An arginine on a loop marks this site on phosphoribosyl-AMP cyclohydrolase from Rhodopseudomonas palustris, offering a binder both a charged tip and a long stem to lean against. All structures and binding effects described here are computed with a model rather than measured.

Target sequence: MSSESRSASSPVAPDDIEEGVVLRPKFDAHGLVTVVATDARTGDVLMVAFMNDEALDRTIQTGEAWYYSRSRKRLWKKGETSGHIQKVLEMRVDCDQDAVWIKVDQTGGAACHTGRHSCFYRRIDRGGDGAPVLIETDAERKFDPDKVYGK

Starting minibinder, 90 residues: GLSEEEKKRKEAIEEVKFKINYIPYQYGRLEQYYAERRRLKRRLRKAKKDSREARRLKASIKSVNEDIKNKKASIVQSKQKLIDYIEQLQ

Backbone model:
């Protein structure tokens, strides 16, 4: 019987969550895990969202990102309306499996509903009085959100 | 596309196919949880009674038991969601 590389290197982690090979996502009290999506080409963080168990499984099975909307209390497929689908090239879990990292090919180059490449288009900075302010760091819109979402 | 009704019918067929296949997929995940629990129980039997390792293994078994319980409930819910979805189709 050949040993697997994971079993040869660890003292067989006590809870196996951090060292095992079984996907056991640790959903929060609302049945959700945090998901970070990054641009597979650039490494840029595109957005942070949530998945319930079904959203995660749909994402795994289809290779396209599905999320759970807390406000609408339903599954949604990223880009279903706009056509800007997130094609998932790699998925990872963090050490205790309570967050998921997906590396995506963002169709259309814009992950944000505002048309921006990333939802993180404002930097927190210190104003002249020391109070925090937001500075826009990415003003380019890769599509007109009013034409795609507003009518 | 012929009609909005035809498009909705095709989308519904694809959703039913997904819901049908999702159930055995979830059973596959459940089997992984059972296998993990068996491994943890084997380790617990070998651990020194009342040791820190034994306490950690008991906590890990409790964690996987919760995952098993939640997955079982999710499977039951998925079966009902499939039935409800089919009944709503006309």
């Amino acid at each position: 019987m050949s040993s697997e590389s994971r079993s040869a290197s660890s003292p067989v982690a006590p809870d196996d969550i951090e060292e095992g090979v079984v996907l056991r996502p640790k959903f929060d009290a609302h049945g959700l895990v945090t998901v970070v999506a990054t641009d597979a080409r650039t490494g840029d963080v595109l957005m942070v969202a949530f998945m319930n168990d079904e959203a995660l499984d749909r994402t795994i099975q289809t290779g396209e990102a599905w999320y759970y909307s807390r406000s609408r209390k339903r599954l949604w497929k990223k880009g279903e309306t706009s056509g800007h689908i997130q094609k998932v090239l790699e998925m990872r879990v963090d050490c205790d499996q309570d967050a998921v990292w997906i590396k995506v090919d963002q169709t259309g180059g814009a992950a944000c509903h505002t048309g921006r490449h990333s939802c993180f288009y404002r930097r927190i900075d210190r104003g002249g009085d020391g109070a925090p302010v937001l500075i826009e760091t990415d003003a380019e819109r890769k599509f007109d959100p009013d034409k795609v979402y507003g009518k | 596309g012929l009609s909005e009704e035809e498009k909705k019918r095709k989308e519904a067929i694809e959703e039913v196919k997904f819901k049908i296949n999702y159930i055995p997929y979830q059973y596959g995940r459940l089997e992984q949880y059972y296998a993990e629990r068996r491994r943890l129980k084997r380790r617990l039997r070998k651990a020194k009674k009342d040791s820190r390792e034994a306490r950690r293994l008991k906590a890990s078994i409790k964690s996987v038991n919760e995952d098993i319980k939640n997955k079982k409930a999710s499977i039951v819910q998925s079966k009902q969601k499939l039935i409800d979805y089919i009944e709503q189709l006309q």

That arginine, target Arg24, meets binder Tyr33, Ser63, Val64 and Asp67. Farther along the interface, binder Phe18, Tyr22 and Tyr25 lie against a target helix bearing Glu54, Asp57, Arg58 and Gln61. Every mutation is in the binder, and each candidate is compared with the working design, the best so far.

Lys81→Arg may render the binder less potent than the starting design, the model predicts. Either side chain only grazes target Glu54, so the local contacts do not explain this. Elsewhere, binder Arg29 and Lys71 lose their salt bridges to target Asp57, which may contribute. Lysine stays.

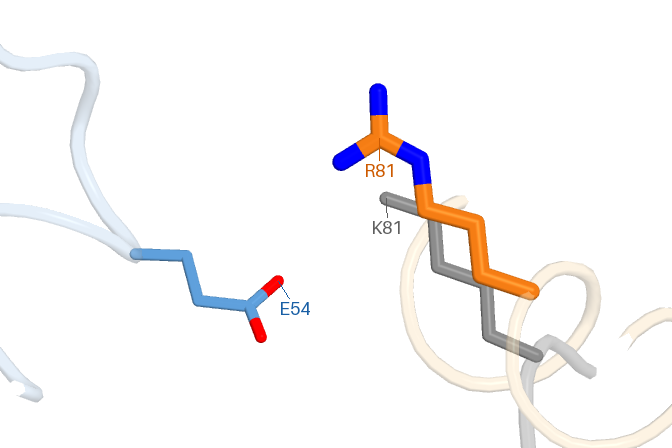
Lys81→Arg beside target Glu54, with the old side chain gray, the new one orange and the target blue. Each close-up shows one of several predicted models, with close polar atoms joined by dashes; the description keeps to bonds found in a majority of the models.

Should Glu36→Val be adopted, the target is predicted to be held more tightly. The glutamate sits against target Asp16, negative beside negative, whereas valine rests on target Asp15 and Val22. Trading repulsion for nonpolar contact probably accounts for the gain, and Val36 joins the working design.

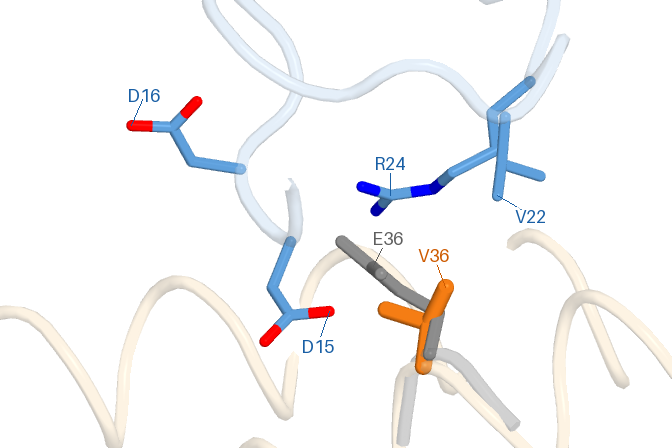
Glu36→Val with target Asp15, Asp16, Val22 and Arg24.

If the binder is given Arg29→Ile + Gln32→Met + Val36→Leu + Ser63→Asp, it is expected to bind about as well. Binder Asp63 forms salt bridges with target Arg24 and Lys26, where serine made hydrogen bonds. However, position 29 gives up its bridge to target Asp57, and position 32 leaves target Val22. Gains and losses may cancel, and the candidate is set aside.

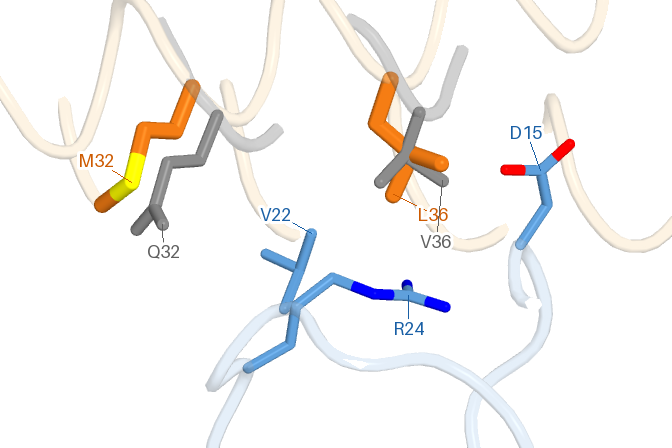
Val36→Leu and Gln32→Met with target Asp15, Val22 and Arg24.

After Tyr22→Arg + Arg43→Leu + Lys71→His + Lys81→Arg, the binder shows a loss in predicted affinity. Its Arg22 pairs with target Asp53, Glu54 and Asp57, but the tyrosine ring that lay on that helix is gone. Binder His71 also lacks lysine's bridges to target Asp53 and Asp57. The new charge pairs apparently fail to compensate, and none of these mutations is kept.

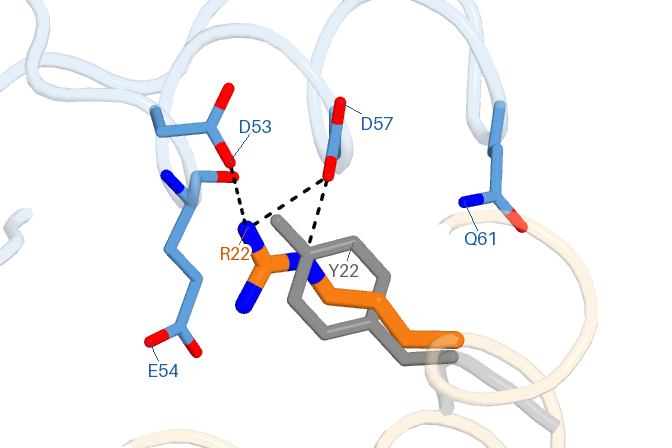
Tyr22→Arg with target Asp53, Glu54, Asp57 and Gln61.

There is reason to expect that Phe18→Trp + Lys58→Arg makes binding slightly stronger. Phenylalanine leans on target Arg58; the larger tryptophan also reaches target Glu54 and hydrogen-bonds to target Gln61. The binder's own position 58 makes no lasting contact either way, so tryptophan is the likelier contributor, though it is not tested alone. Both mutations carry forward.

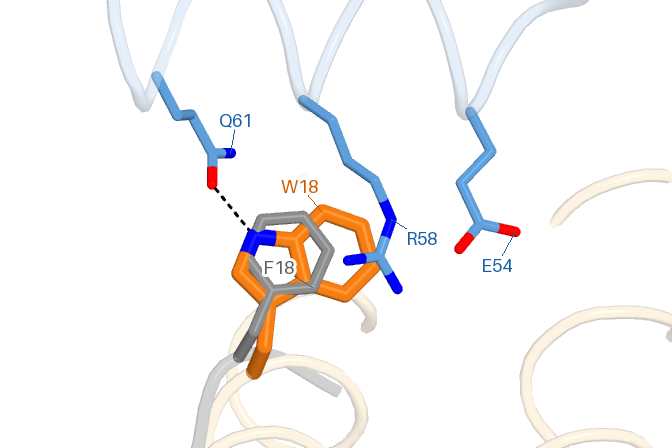
Phe18→Trp with target Glu54, Arg58 and Gln61.

Arg29→Val may leave the binder about as potent as the working design, by prediction. Valine falls short of the target, and the salt bridge to target Asp57 disappears. That bridge seems dispensable here, perhaps because charge pairs can earn little once the cost of shedding water is paid. The working design keeps arginine.

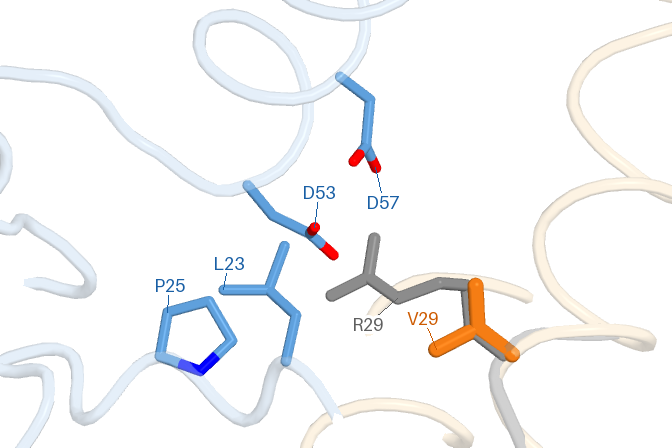
Arg29→Val with target Leu23, Pro25, Asp53 and Asp57.

Should Trp18→Gln + Lys19→Thr be adopted, the modelled hold on the target becomes far weaker. Glutamine hydrogen-bonds to target Arg58 but loses the ring's broad contact with the helix. Threonine removes a positive charge from beside that arginine, which ought to be benign, so suspicion falls on the missing ring. The pair is dropped.

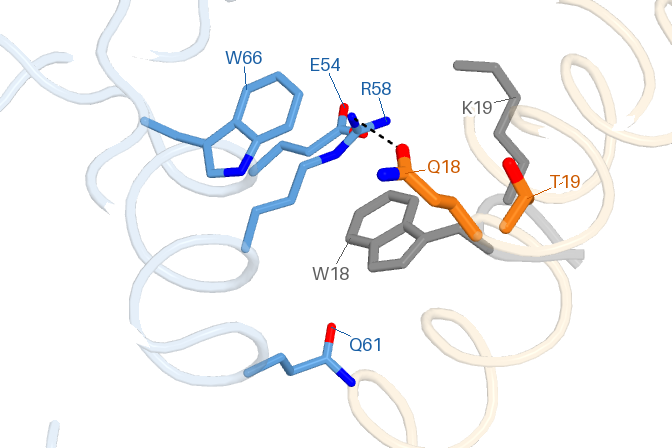
Trp18→Gln and Lys19→Thr with target Glu54, Arg58, Gln61 and Trp66.

Given Gln32→Lys + Tyr34→Lys + Leu40→Tyr + Val64→Ile, the binder is predicted to bind worse. Its Tyr40 keeps leucine's contact with target Asp15 and adds hydrogen bonds to that residue's backbone and to target Arg24. Binder Ile64 still touches that arginine, but Lys32 loses target Val22, and position 34 stays out of contact. The cost cannot be assigned to any one mutation, and the working design stands.

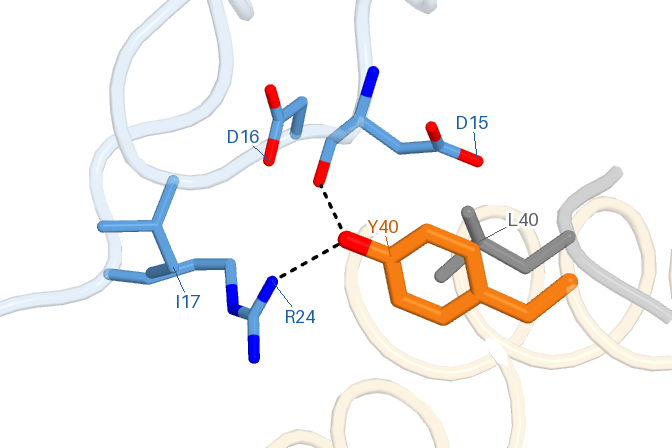
Leu40→Tyr with target Asp15, Asp16, Ile17 and Arg24.

After Glu4→Pro + Lys19→Asn + Leu40→Tyr + Lys62→Ala, the binder shows a slight gain in computed affinity. Its Tyr40 again links the target's Asp15 backbone and Arg24, while Asn19 removes a like charge near target Arg58. Either could help; binder positions 4 and 62 have no stable target contact. All four mutations enter the working design.

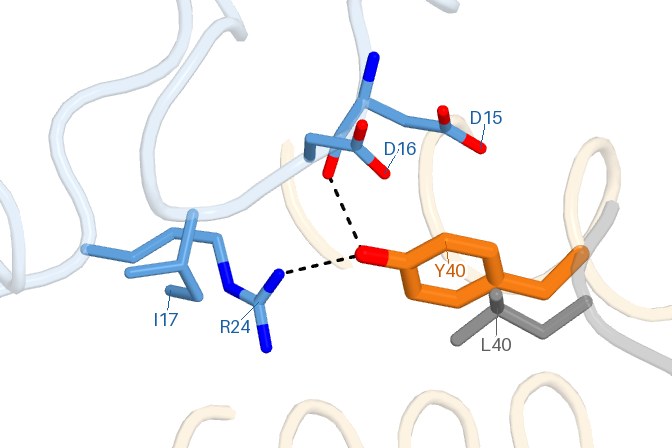
Leu40→Tyr beside target Asp15, Asp16, Ile17 and Arg24.

There is reason to expect that Trp18→Phe + Tyr40→Leu makes binding weaker. The restored residues still rest on the target, but position 18 loses the hydrogen bond it now makes to target Glu54, and position 40 loses those to target Asp15 and Arg24. This suggests value in combining bulk with a polar group, without separating the two positions. Tryptophan and tyrosine remain.

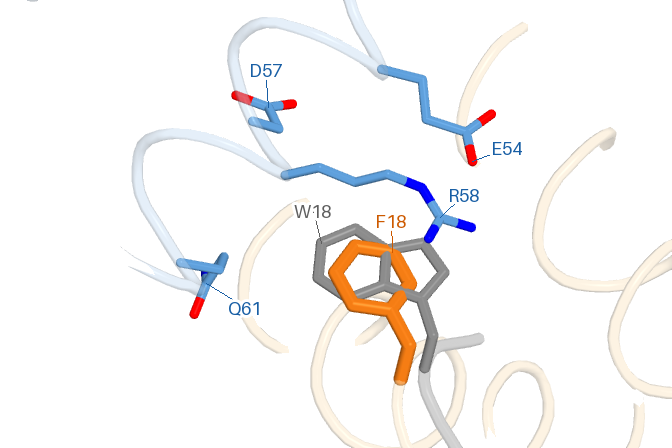
Trp18→Phe with target Glu54, Asp57, Arg58 and Gln61.

Trp18→Ser + Ala47→Tyr + Asp67→Glu + Lys81→His may render the binder far less potent, according to the model. Serine hydrogen-bonds to target Arg58 but cannot cover the helix as tryptophan does. Binder Glu67 keeps the salt bridge to target Arg24 but not Lys26, His81 lets go of target Glu54, and Tyr47 lies off the interface. Several losses probably add up, and the candidate is discarded.

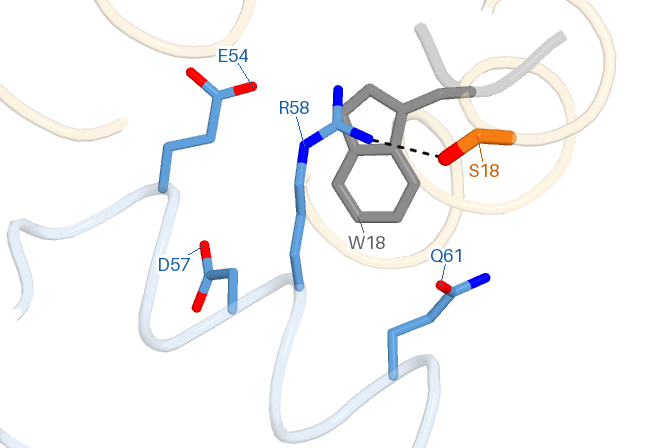
Trp18→Ser with target Glu54, Asp57, Arg58 and Gln61.

Should Tyr40→Trp be adopted, the target is expected to be held about equally tightly. Tryptophan hydrogen-bonds to target Asp15 and spreads over Asp16 and Arg24 as well. Wider packing may offset the loss of tyrosine's hydrogen bond to that arginine. The working design retains Tyr40.

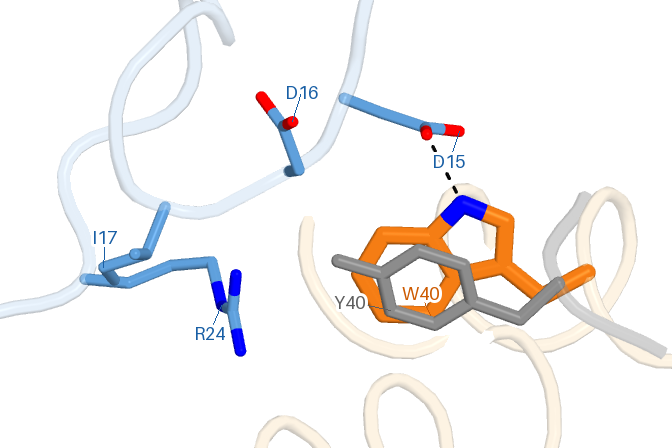
Tyr40→Trp with target Asp15, Asp16, Ile17 and Arg24.

If the binder receives Tyr40→Arg + Ala47→Glu, it is predicted to bind far worse. Its Arg40 forms a salt bridge with target Asp15 but brings a positive charge close to target Arg24, formerly a hydrogen-bond partner. Repulsion and the missing ring are plausible causes, though binder Glu47, which makes no lasting contact, cannot be excluded. Neither mutation is kept.

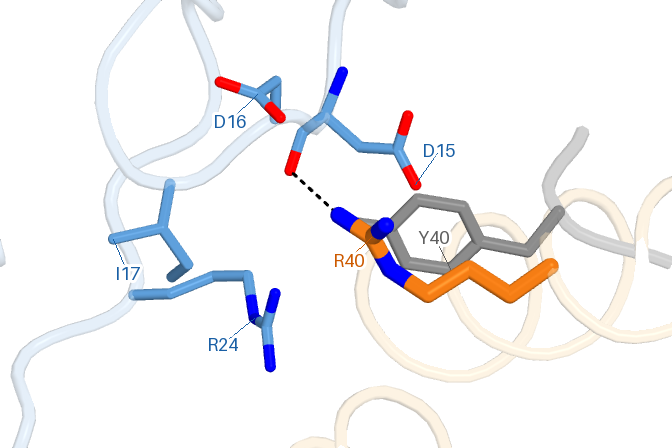
Tyr40→Arg with target Asp15, Asp16, Ile17 and Arg24.

After Tyr22→Asn + Arg29→Leu + Val36→Trp + Lys46→Gln, the binder shows a large loss in predicted affinity. The mutations replace side chains that bond to target Asp57 and put a bulky ring where valine met target Val22. The model cannot place this binder reliably, so there are no new contacts to explain the result. The working design is unchanged.

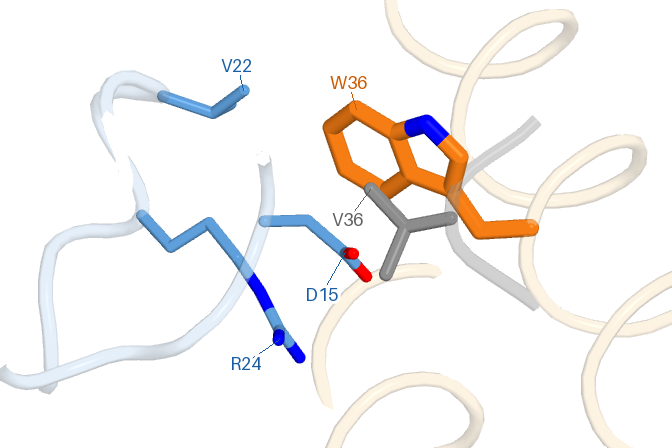
Val36→Trp with target Asp15, Val22 and Arg24.

There is reason to expect that Trp18→Glu + Tyr40→Thr + Arg43→Leu + Ser63→Glu makes binding far weaker. The binder shifts, and its Glu18 meets target Trp66 instead of Glu54, Arg58 and Gln61. Binder Thr40 only brushes target Asp15, and Leu43 loses the salt bridge to it. A new bridge from binder Glu63 to target Arg24 seems too little compensation, and the candidate is passed over.

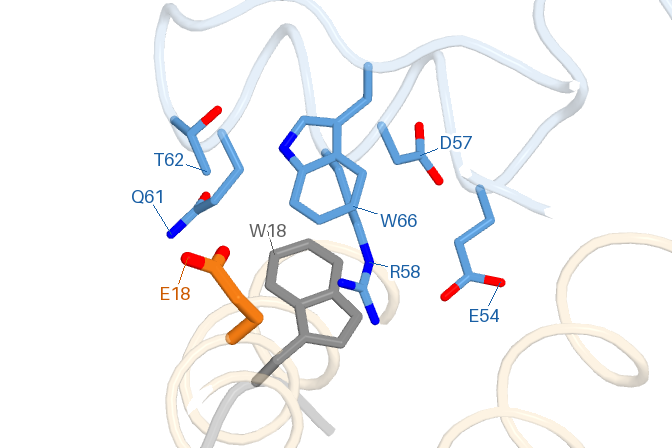
Trp18→Glu with target Glu54, Asp57, Arg58, Gln61, Thr62 and Trp66.

The best design overall carries Glu4→Pro + Phe18→Trp + Lys19→Asn + Glu36→Val + Leu40→Tyr + Lys58→Arg + Lys62→Ala. It is predicted to bind far better than the start, with a confidently modelled interface.

Final sequence: GLSPEEKKRKEAIEEVKWNINYIPYQYGRLEQYYAVRRRYKRRLRKAKKDSREARRLRASIASVNEDIKNKKASIVQSKQKLIDYIEQLQ

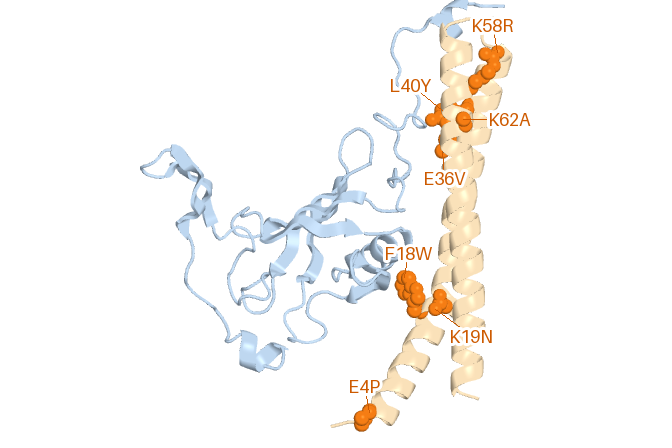
The final complex, with the target pale blue, the binder pale orange and side chains that differ from the start as orange spheres.

The predictions favor a row of aromatic side chains along the binder's first helix. Binder Trp18, Tyr22 and Tyr25 cover the target helix around Glu54, Asp57, Arg58 and Gln61. Against the target's loop residues Asp15, Val22 and Arg24, the preferred binder has Tyr33, a modest nonpolar residue such as valine at 36, and a hydrogen-bonding ring, tyrosine or tryptophan, at 40. Its second helix supplies polar partners: Ser63 and Asp67 for target Arg24 and Lys26, and lysines at 71 and 81 for the acidic residues of the target helix. Binder position 29 appears more forgiving.

The predictions argue against an acid at binder position 36, a positive charge at 40 and arginine at 81. They also discourage trading the rings at 18, 22 or 40 for small or charged side chains. Although those trades come bundled with other mutations, every such candidate has lower predicted affinity, even when it gains salt bridges.